# Designing a minibinder for an Aurantimonas ribosome-associated protein

The target, an HPF/RaiA family protein or one domain of it: MDIEIRTDSNIDGDADMVDKAKNEVEKSLGRFDAHVTSIHIHFSDASAGKEGLEDIQCMIEARMEGRKPEAVTEKASTTDNALSSAIGKMRRLLDSEIGKMRDAR

The starting 81-residue binder: SREERLEDIREYARDIVEQLVEQGAYTPSELEGIFGILLMRAEDPEEVEAIAEVVRESYSKLGFDFEVLDPKGYFRVRRLQ

In silico complex, binder last:
């Protein structure tokens, strides 16, 4: 599967953050490689315009060949936590969708 | 055809917007994030404009206007009065 990560200009996405994110995606979502062709991850500042609290939003889109893409969103106070939450949500979603494929044989 | 590709992009964008809005991503800043992840799939300026049209529709339903300022996806959001 192809993994691409982008951030808004307001979020610092250095090479260490990108490498850590790719490793976490591979560890948690790599078992879906037979079905998932690409994973796109986008970090944004979900609290732009709000005072006092900065929320990082992590969105993940997973594309499977011949099926509609699946997308999730999660928010947290750090990029690491937002990513971990979004990956967990996507993993549970893909487990469900791929389980349906196996049952439908 | 090129027209089928652009309509496929619009349908894709509508589907992703719906999925993410259902998960609670509907503030102006959150819709900016949706535009960001959709742009990862755009291959040329026409595809960017098609996505922007869909995102503008969603912003309008929430009472905001959305303007693409250049092909790289710079944009402006303002509250509709």
């Amino acid at each position: 599967m192809d993994i691409e990560i982008r951030t808004d200009s307001n979020i610092d996405g250095d090479a260490d953050m990108v490498d850590k994110a790719k490793n976490e995606v591979e560890k948690s979502l790599g078992r879906f490689d037979a079905h998932v062709t690409s994973i796109h991850i986008h970090f944004s500042d979900a609290s732009a315009g709000k005072e006092g609290l900065e929320d990082i939003q992590c969105m993940i889109e997973a594309r499977m060949e011949g099926r509609k893409p699946e997308a999730v969103t999660e928010k947290a106070s750090t990029t690491d936590n937002a990513l971990s939450s979004a990956i967990g949500k996507m993993r549970r979603l893909l487990d469900s969708e791929i389980g349906k494929m196996r049952d439908a044989r | 055809s090129r027209e089928e590709r652009l309509e496929d992009i619009r349908e894709y964008a509508r589907d992703i917007v719906e999925q993410l809005v259902e998960q609670g991503a509907y503030t102006p800043s959150e819709l900016e994030g949706i535009f960001g992840i959709l742009l990862m799939r755009a291959e040329d300026p026409e595809e960017v404009e098609a996505i922007a049209e869909v995102v503008r529709e969603s912003y309008s339903k929430l009472g905001f206007d959305f303007e693409v300022l250049d092909p790289k996806g710079y944009f402006r959001v303002r509250r509709l009065q």

The binder lays helices 1 and 2 across the target's strands and adjoining loops. Each variant is compared with the parent, the best design so far. All structures and binding outcomes here are computational estimates, and none has been measured.

## Helices 1 and 2

Problem: Is the target predicted to be bound less tightly after L20→V/Q23→S?

Solution: Yes, less tightly. In helix 1, L20 rests on target M59, A71, V72 and T73, while Q23 hydrogen-bonds to target K89 and the backbone of A71 and T73. Valine only grazes that patch, and serine makes no lasting contact. Both probably lack reach.

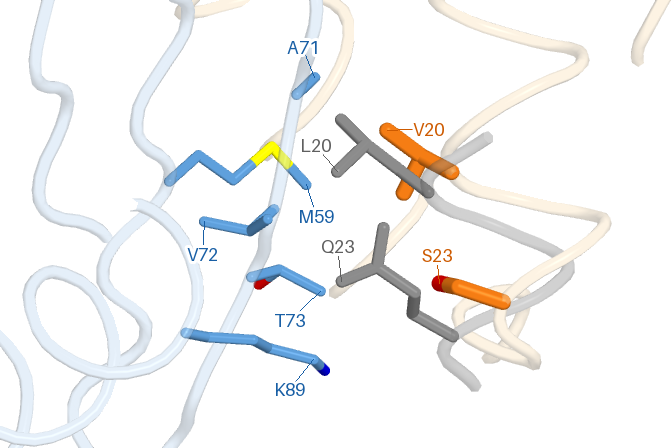
L20→V/Q23→S near target M59, A71, V72, T73 and K89, with old side chains gray, new ones orange and target residues blue. The close-ups each come from a single predicted structure, whose polar contacts are dashed; a bond that most other predictions lack is treated as absent in the text.

Problem: Does S29→A/I37→F weaken or strengthen predicted binding?

Solution: It strengthens it, and this variant becomes the parent. In helix 2, A29 gives up serine's hydrogen bond to the backbone of target A46 but still touches A46 and A48. F37 keeps isoleucine's partners, target H42, M59, I60 and E61. Its ring may cover them better, though neither mutation is tested alone.

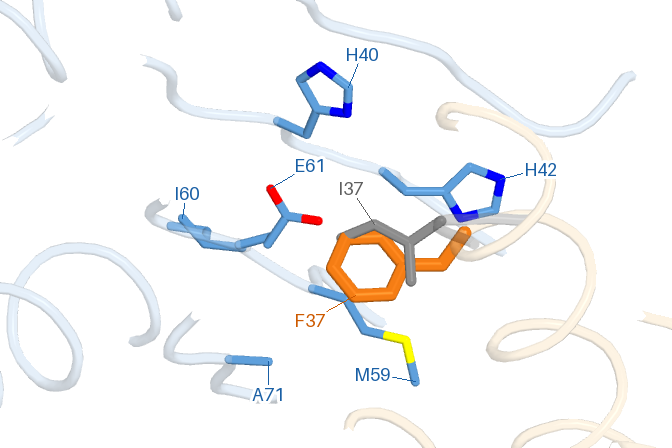
I37→F beside target H42, M59, I60 and E61.

Problem: Could Y12→F/I16→D give the binder a tighter modelled hold?

Solution: No, a much looser one. Without its hydroxyl, position 12 in helix 1 loses its hydrogen bond to target E61 and lies against R63 and P69. I16 touches target A71, whereas D16 presses a negative charge against E61. That acid thus loses a donor and gains a like charge, a plausible double penalty.

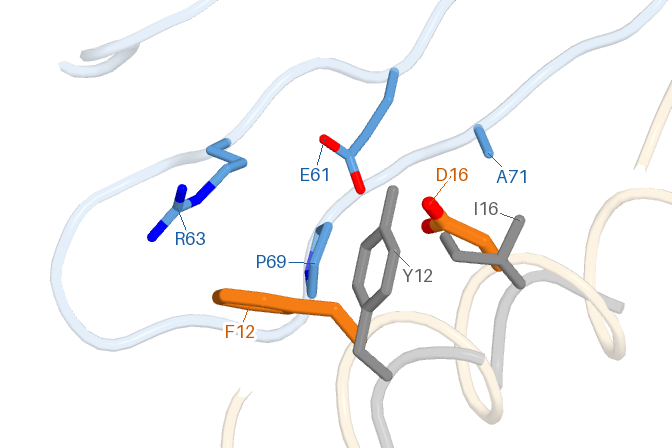
Y12→F/I16→D near target E61, R63, P69 and A71.

## The binder's tail and the contact helices

Problem: Does F75→S reduce predicted binding?

Solution: No, it increases it, and the mutation is kept. Position 75, in the binder's second strand, has no steady target contact with either side chain. Its neighbour Y74 now touches target S9, but the contacts offer no firm explanation.

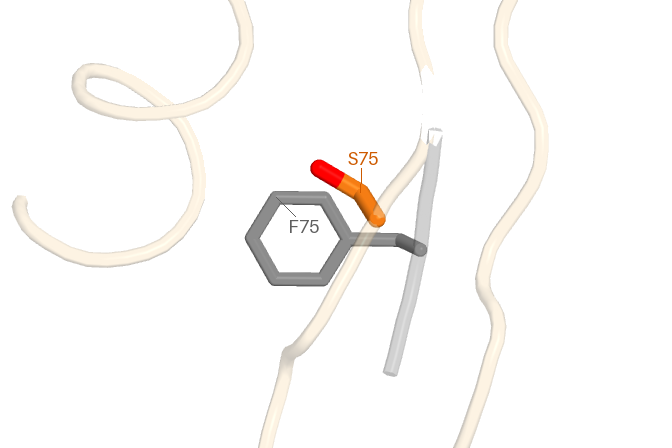
F75→S, with no target residue near enough to draw.

Problem: What is the expected affinity change for L20→N/E30→K?

Solution: A large decrease. In the parent, L20 covers the patch around target M59, and E30 in helix 2 contacts target Q57 and forms a salt bridge with K75. The variant has no reliably modelled binding arrangement, so its contacts are unknown. A polar amide on a largely nonpolar patch and a lysine facing a lysine are both plausible causes.

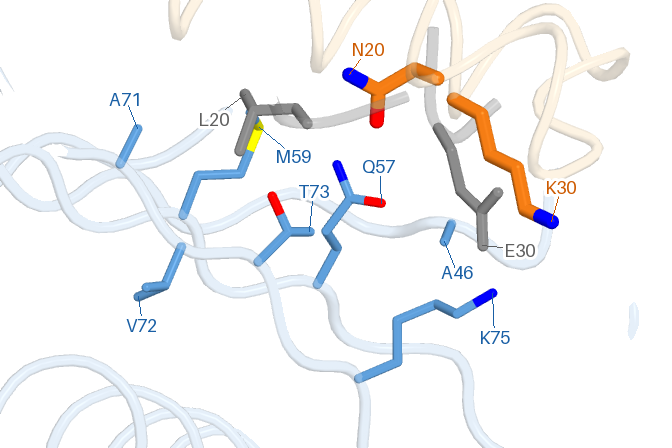
L20→N/E30→K with target Q57, M59, A71, V72, T73 and K75.

Problem: In predicted binding, is G33→Y/Y74→L an improvement or a regression?

Solution: A large regression. G33 in helix 2 only skims the target. Tyrosine adds contacts with target S44, D45 and A46, including a hydrogen bond to the D45 backbone, but binder A29 loses target A46. In the binder's loop, L74 loses target S9. The bulky Y33 may displace its helix despite the added contacts.

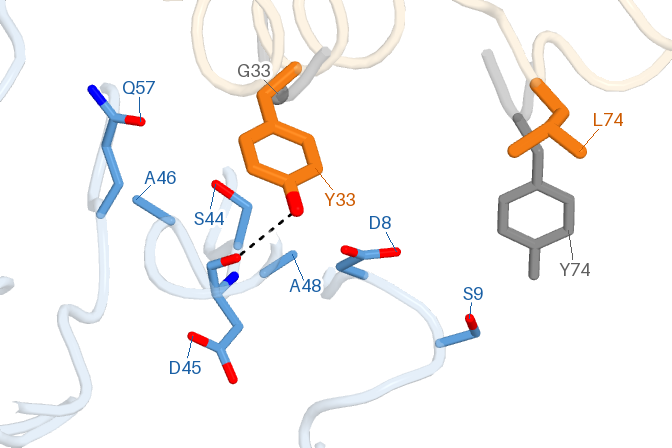
G33→Y/Y74→L near target S9, S44, D45 and A46.

Problem: Will the modelled complex be less tight after M40→I?

Solution: Yes, less tight. M40 in helix 2 spans target E4, R6, H40, I41 and H42, while isoleucine retains only R6 and H40. A long, flexible chain seems to fit across these strands better than a shorter, branched one.

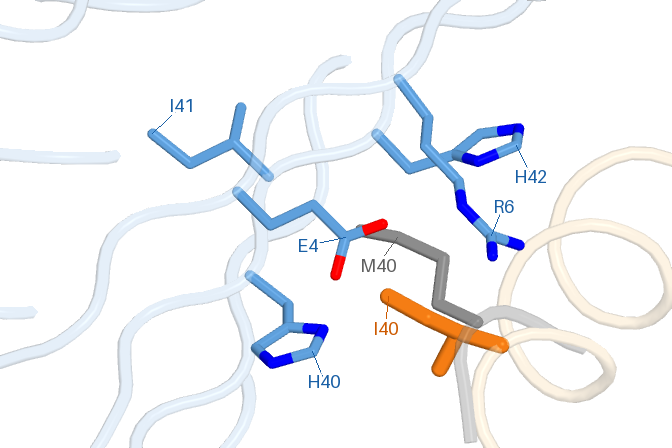
M40→I against target E4, R6, H40, I41 and H42.

Problem: Is F37→W/R41→Y expected to weaken or strengthen binding?

Solution: To weaken it greatly. W37 touches the same target residues as F37. Further along helix 2, Y41 hydrogen-bonds to target H40 but gives up arginine's salt bridge with target E61 and hydrogen bond to S38. The lost charge pair may matter, as may tryptophan's bulk.

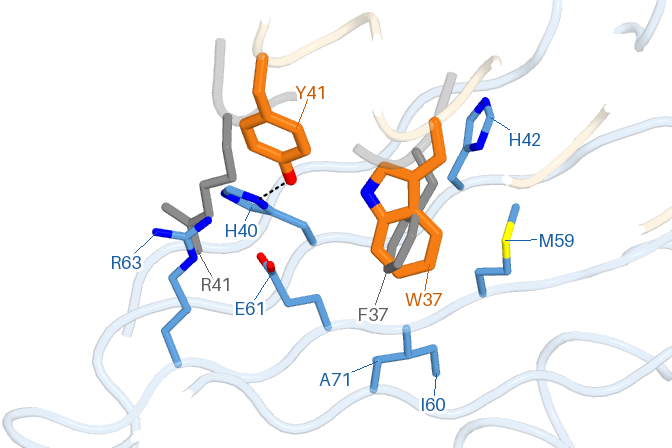
F37→W/R41→Y near target H40, H42, M59, E61 and R63.

Problem: Could E30→D/R41→K tighten the predicted hold?

Solution: No, it loosens it sharply, although both charges are conserved. D30 still pairs with target K75 but loses Q57. K41 loses target E61, H40 and S38 while staying near the positive R63. Charge alone appears insufficient without the right length and shape.

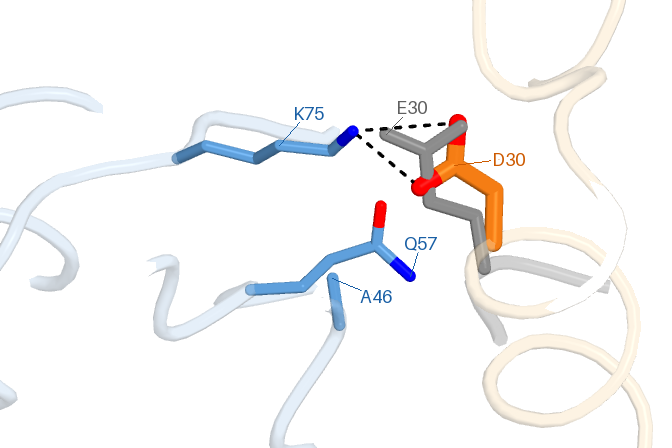
E30→D near target A46, Q57 and K75.

Problem: Does E43→R/Y74→R reduce computed binding?

Solution: No, it increases it, giving a new parent. Both positions lie in binder loops. Position 43 has no steady target contact before or after, and R74 drops tyrosine's contact with target S9. Added positive charge might suit this acid-rich target, but direct contacts do not explain the gain.

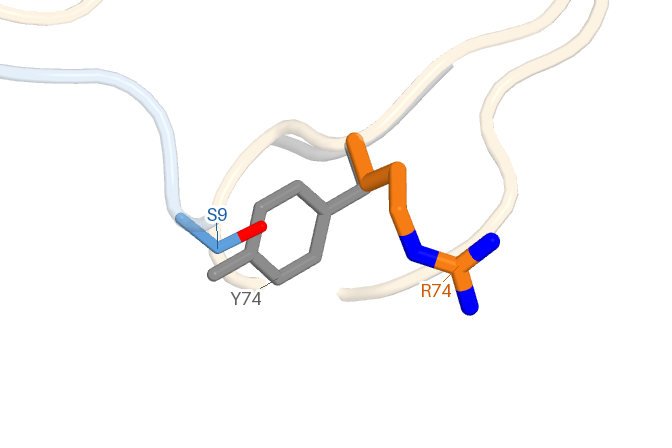
Y74→R near target S9.

## The edges and middle of the contact face

Problem: What affinity change is expected for D15→A/L39→F?

Solution: A large decrease. In helix 1, A15 trades aspartate's salt bridge with target K68 for contact with P69. In helix 2, L39 brushes target R6, but F39 has no steady partner, and binder M40 loses target E4 and H40. Both the missing charge pair and the disturbed packing could contribute.

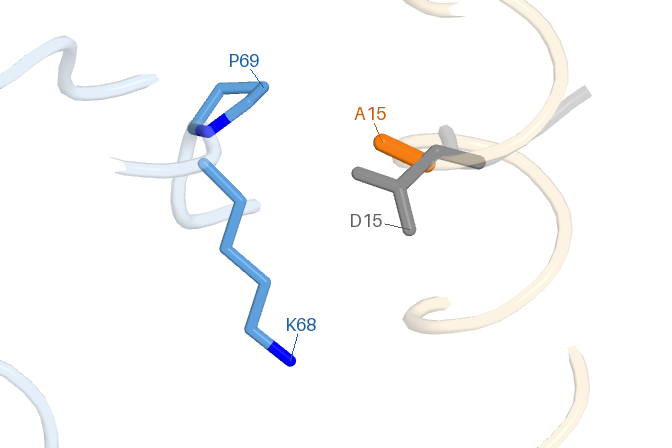
D15→A beside target K68 and P69.

Problem: Is A29→R a predicted improvement or a regression from the parent?

Solution: Neither; it performs on par, and A29 stays. Arginine keeps alanine's contacts with target A46 and A48 and adds S47. It finds no salt bridge on this loop, which seems to tolerate a long side chain without rewarding it.

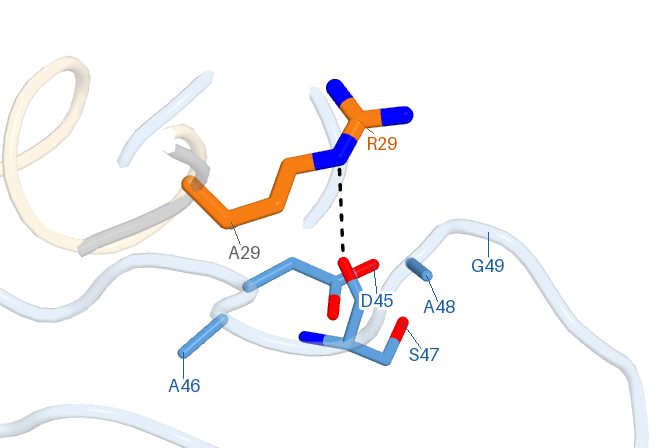
A29→R along the target loop from D45 to G49.

Problem: Is the target expected to be bound less tightly after Q19→F/G36→N?

Solution: Yes, less tightly. Q19 in helix 1 hydrogen-bonds to the backbone of target P69 and A71, which phenylalanine's ring cannot do and merely brushes. In helix 2, N36 touches target H42 more fully than glycine and adds a hydrogen bond to D8. Those additions apparently fail to offset the losses.

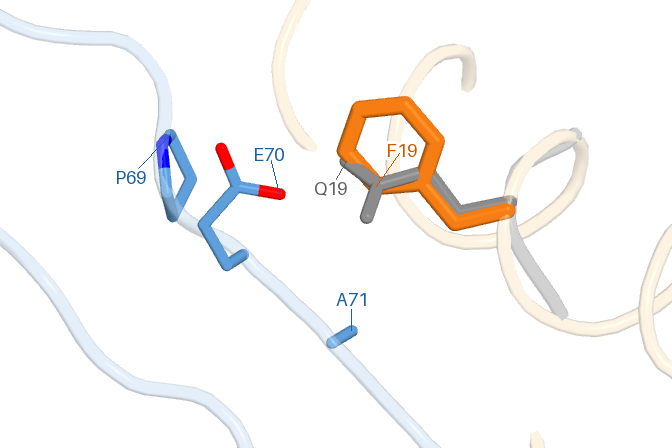
Q19→F near target P69, E70 and A71.

Problem: Does E30→Q weaken or strengthen modelled binding?

Solution: Neither; it holds steady, and E30 stays. Glutamine loses the salt bridge with target K75 but keeps contact with Q57 and adds a hydrogen bond to it. The charge therefore looks dispensable when a polar side chain of similar length replaces it.

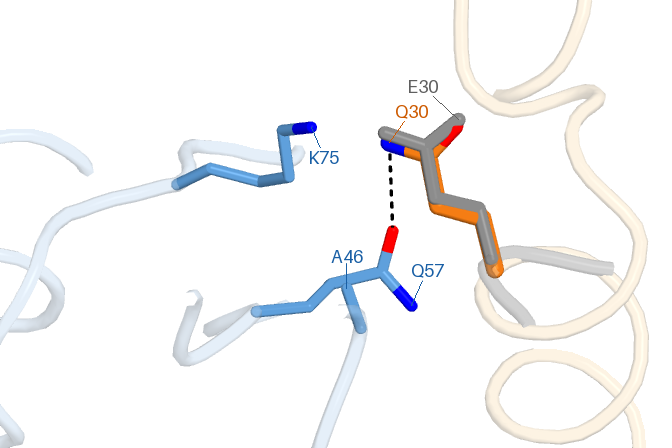
E30→Q near target A46, Q57 and K75.

Problem: Could Y12→K/L20→V give a tighter predicted hold?

Solution: No, a looser one. K12 loses tyrosine's hydrogen bond to target E61 and lies against R63 and P69, forming no salt bridge. V20 keeps target M59 and T73 but loses A71 and V72. Binder D15 also loses target K68, so the cost may be spread along helix 1.

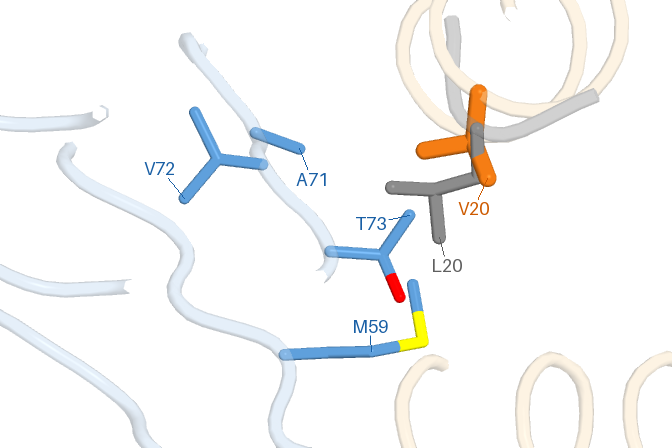
L20→V against target M59, A71, V72 and T73.

Problem: Does M40→T reduce predicted binding?

Solution: Yes, it reduces it. Like isoleucine, threonine retains target R6 and H40 but loses E4, I41 and H42. A polar and a nonpolar branched residue shed the same contacts, suggesting that methionine's reach is what counts.

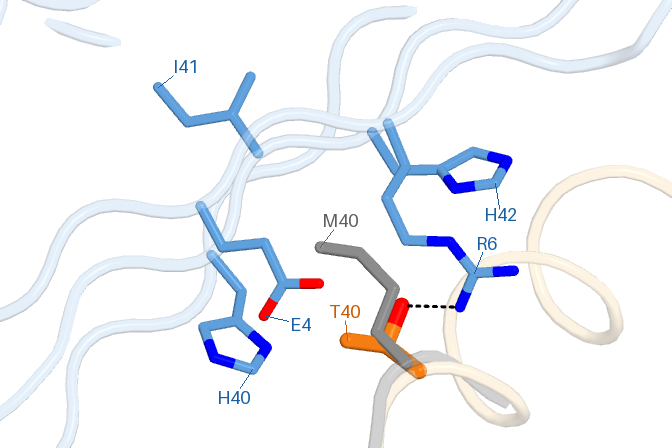
M40→T against target E4, R6, H40, I41 and H42.

## The whole interface

The best design carries S29→A/I37→F/E43→R/Y74→R/F75→S. It has a confidently modelled interface and is predicted to bind far better than the start.

Its sequence: SREERLEDIREYARDIVEQLVEQGAYTPAELEGIFGFLLMRARDPEEVEAIAEVVRESYSKLGFDFEVLDPKGRSRVRRLQ

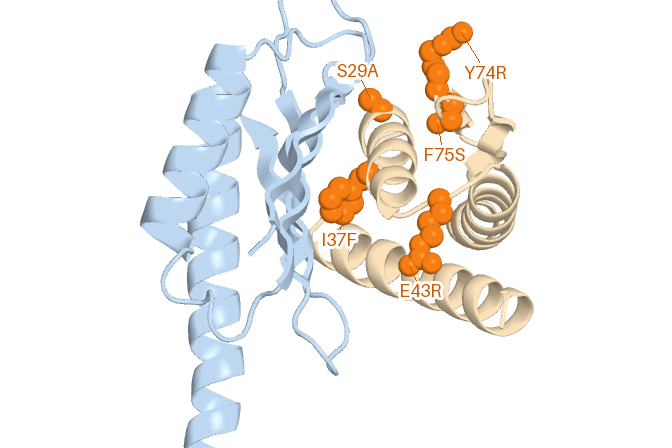
The final complex, with the target pale blue, the binder pale orange and the changed side chains as orange spheres.

On helix 1, the predictions favor nonpolar I16 and L20 over target A71 and M59, flanked by polar partners: Y12 for target E61, D15 for K68, and Q19 and Q23 for the backbone from P69 to T73. These preferences all come from paired mutations.

On helix 2, they favor a long, flexible M40 across the target's strands and, less certainly, F37 over target H42 and M59 and R41 paired with target E61. Position 30 takes glutamate or glutamine, and position 29 alanine or arginine. Away from direct contact, they favor S75 and the R43/R74 pair, for unclear reasons.

They discourage short, branched residues at 40 and, with the caution due to paired mutations, shortened side chains at 20, 23 or 41, bulk at 33, and an acid facing target E61.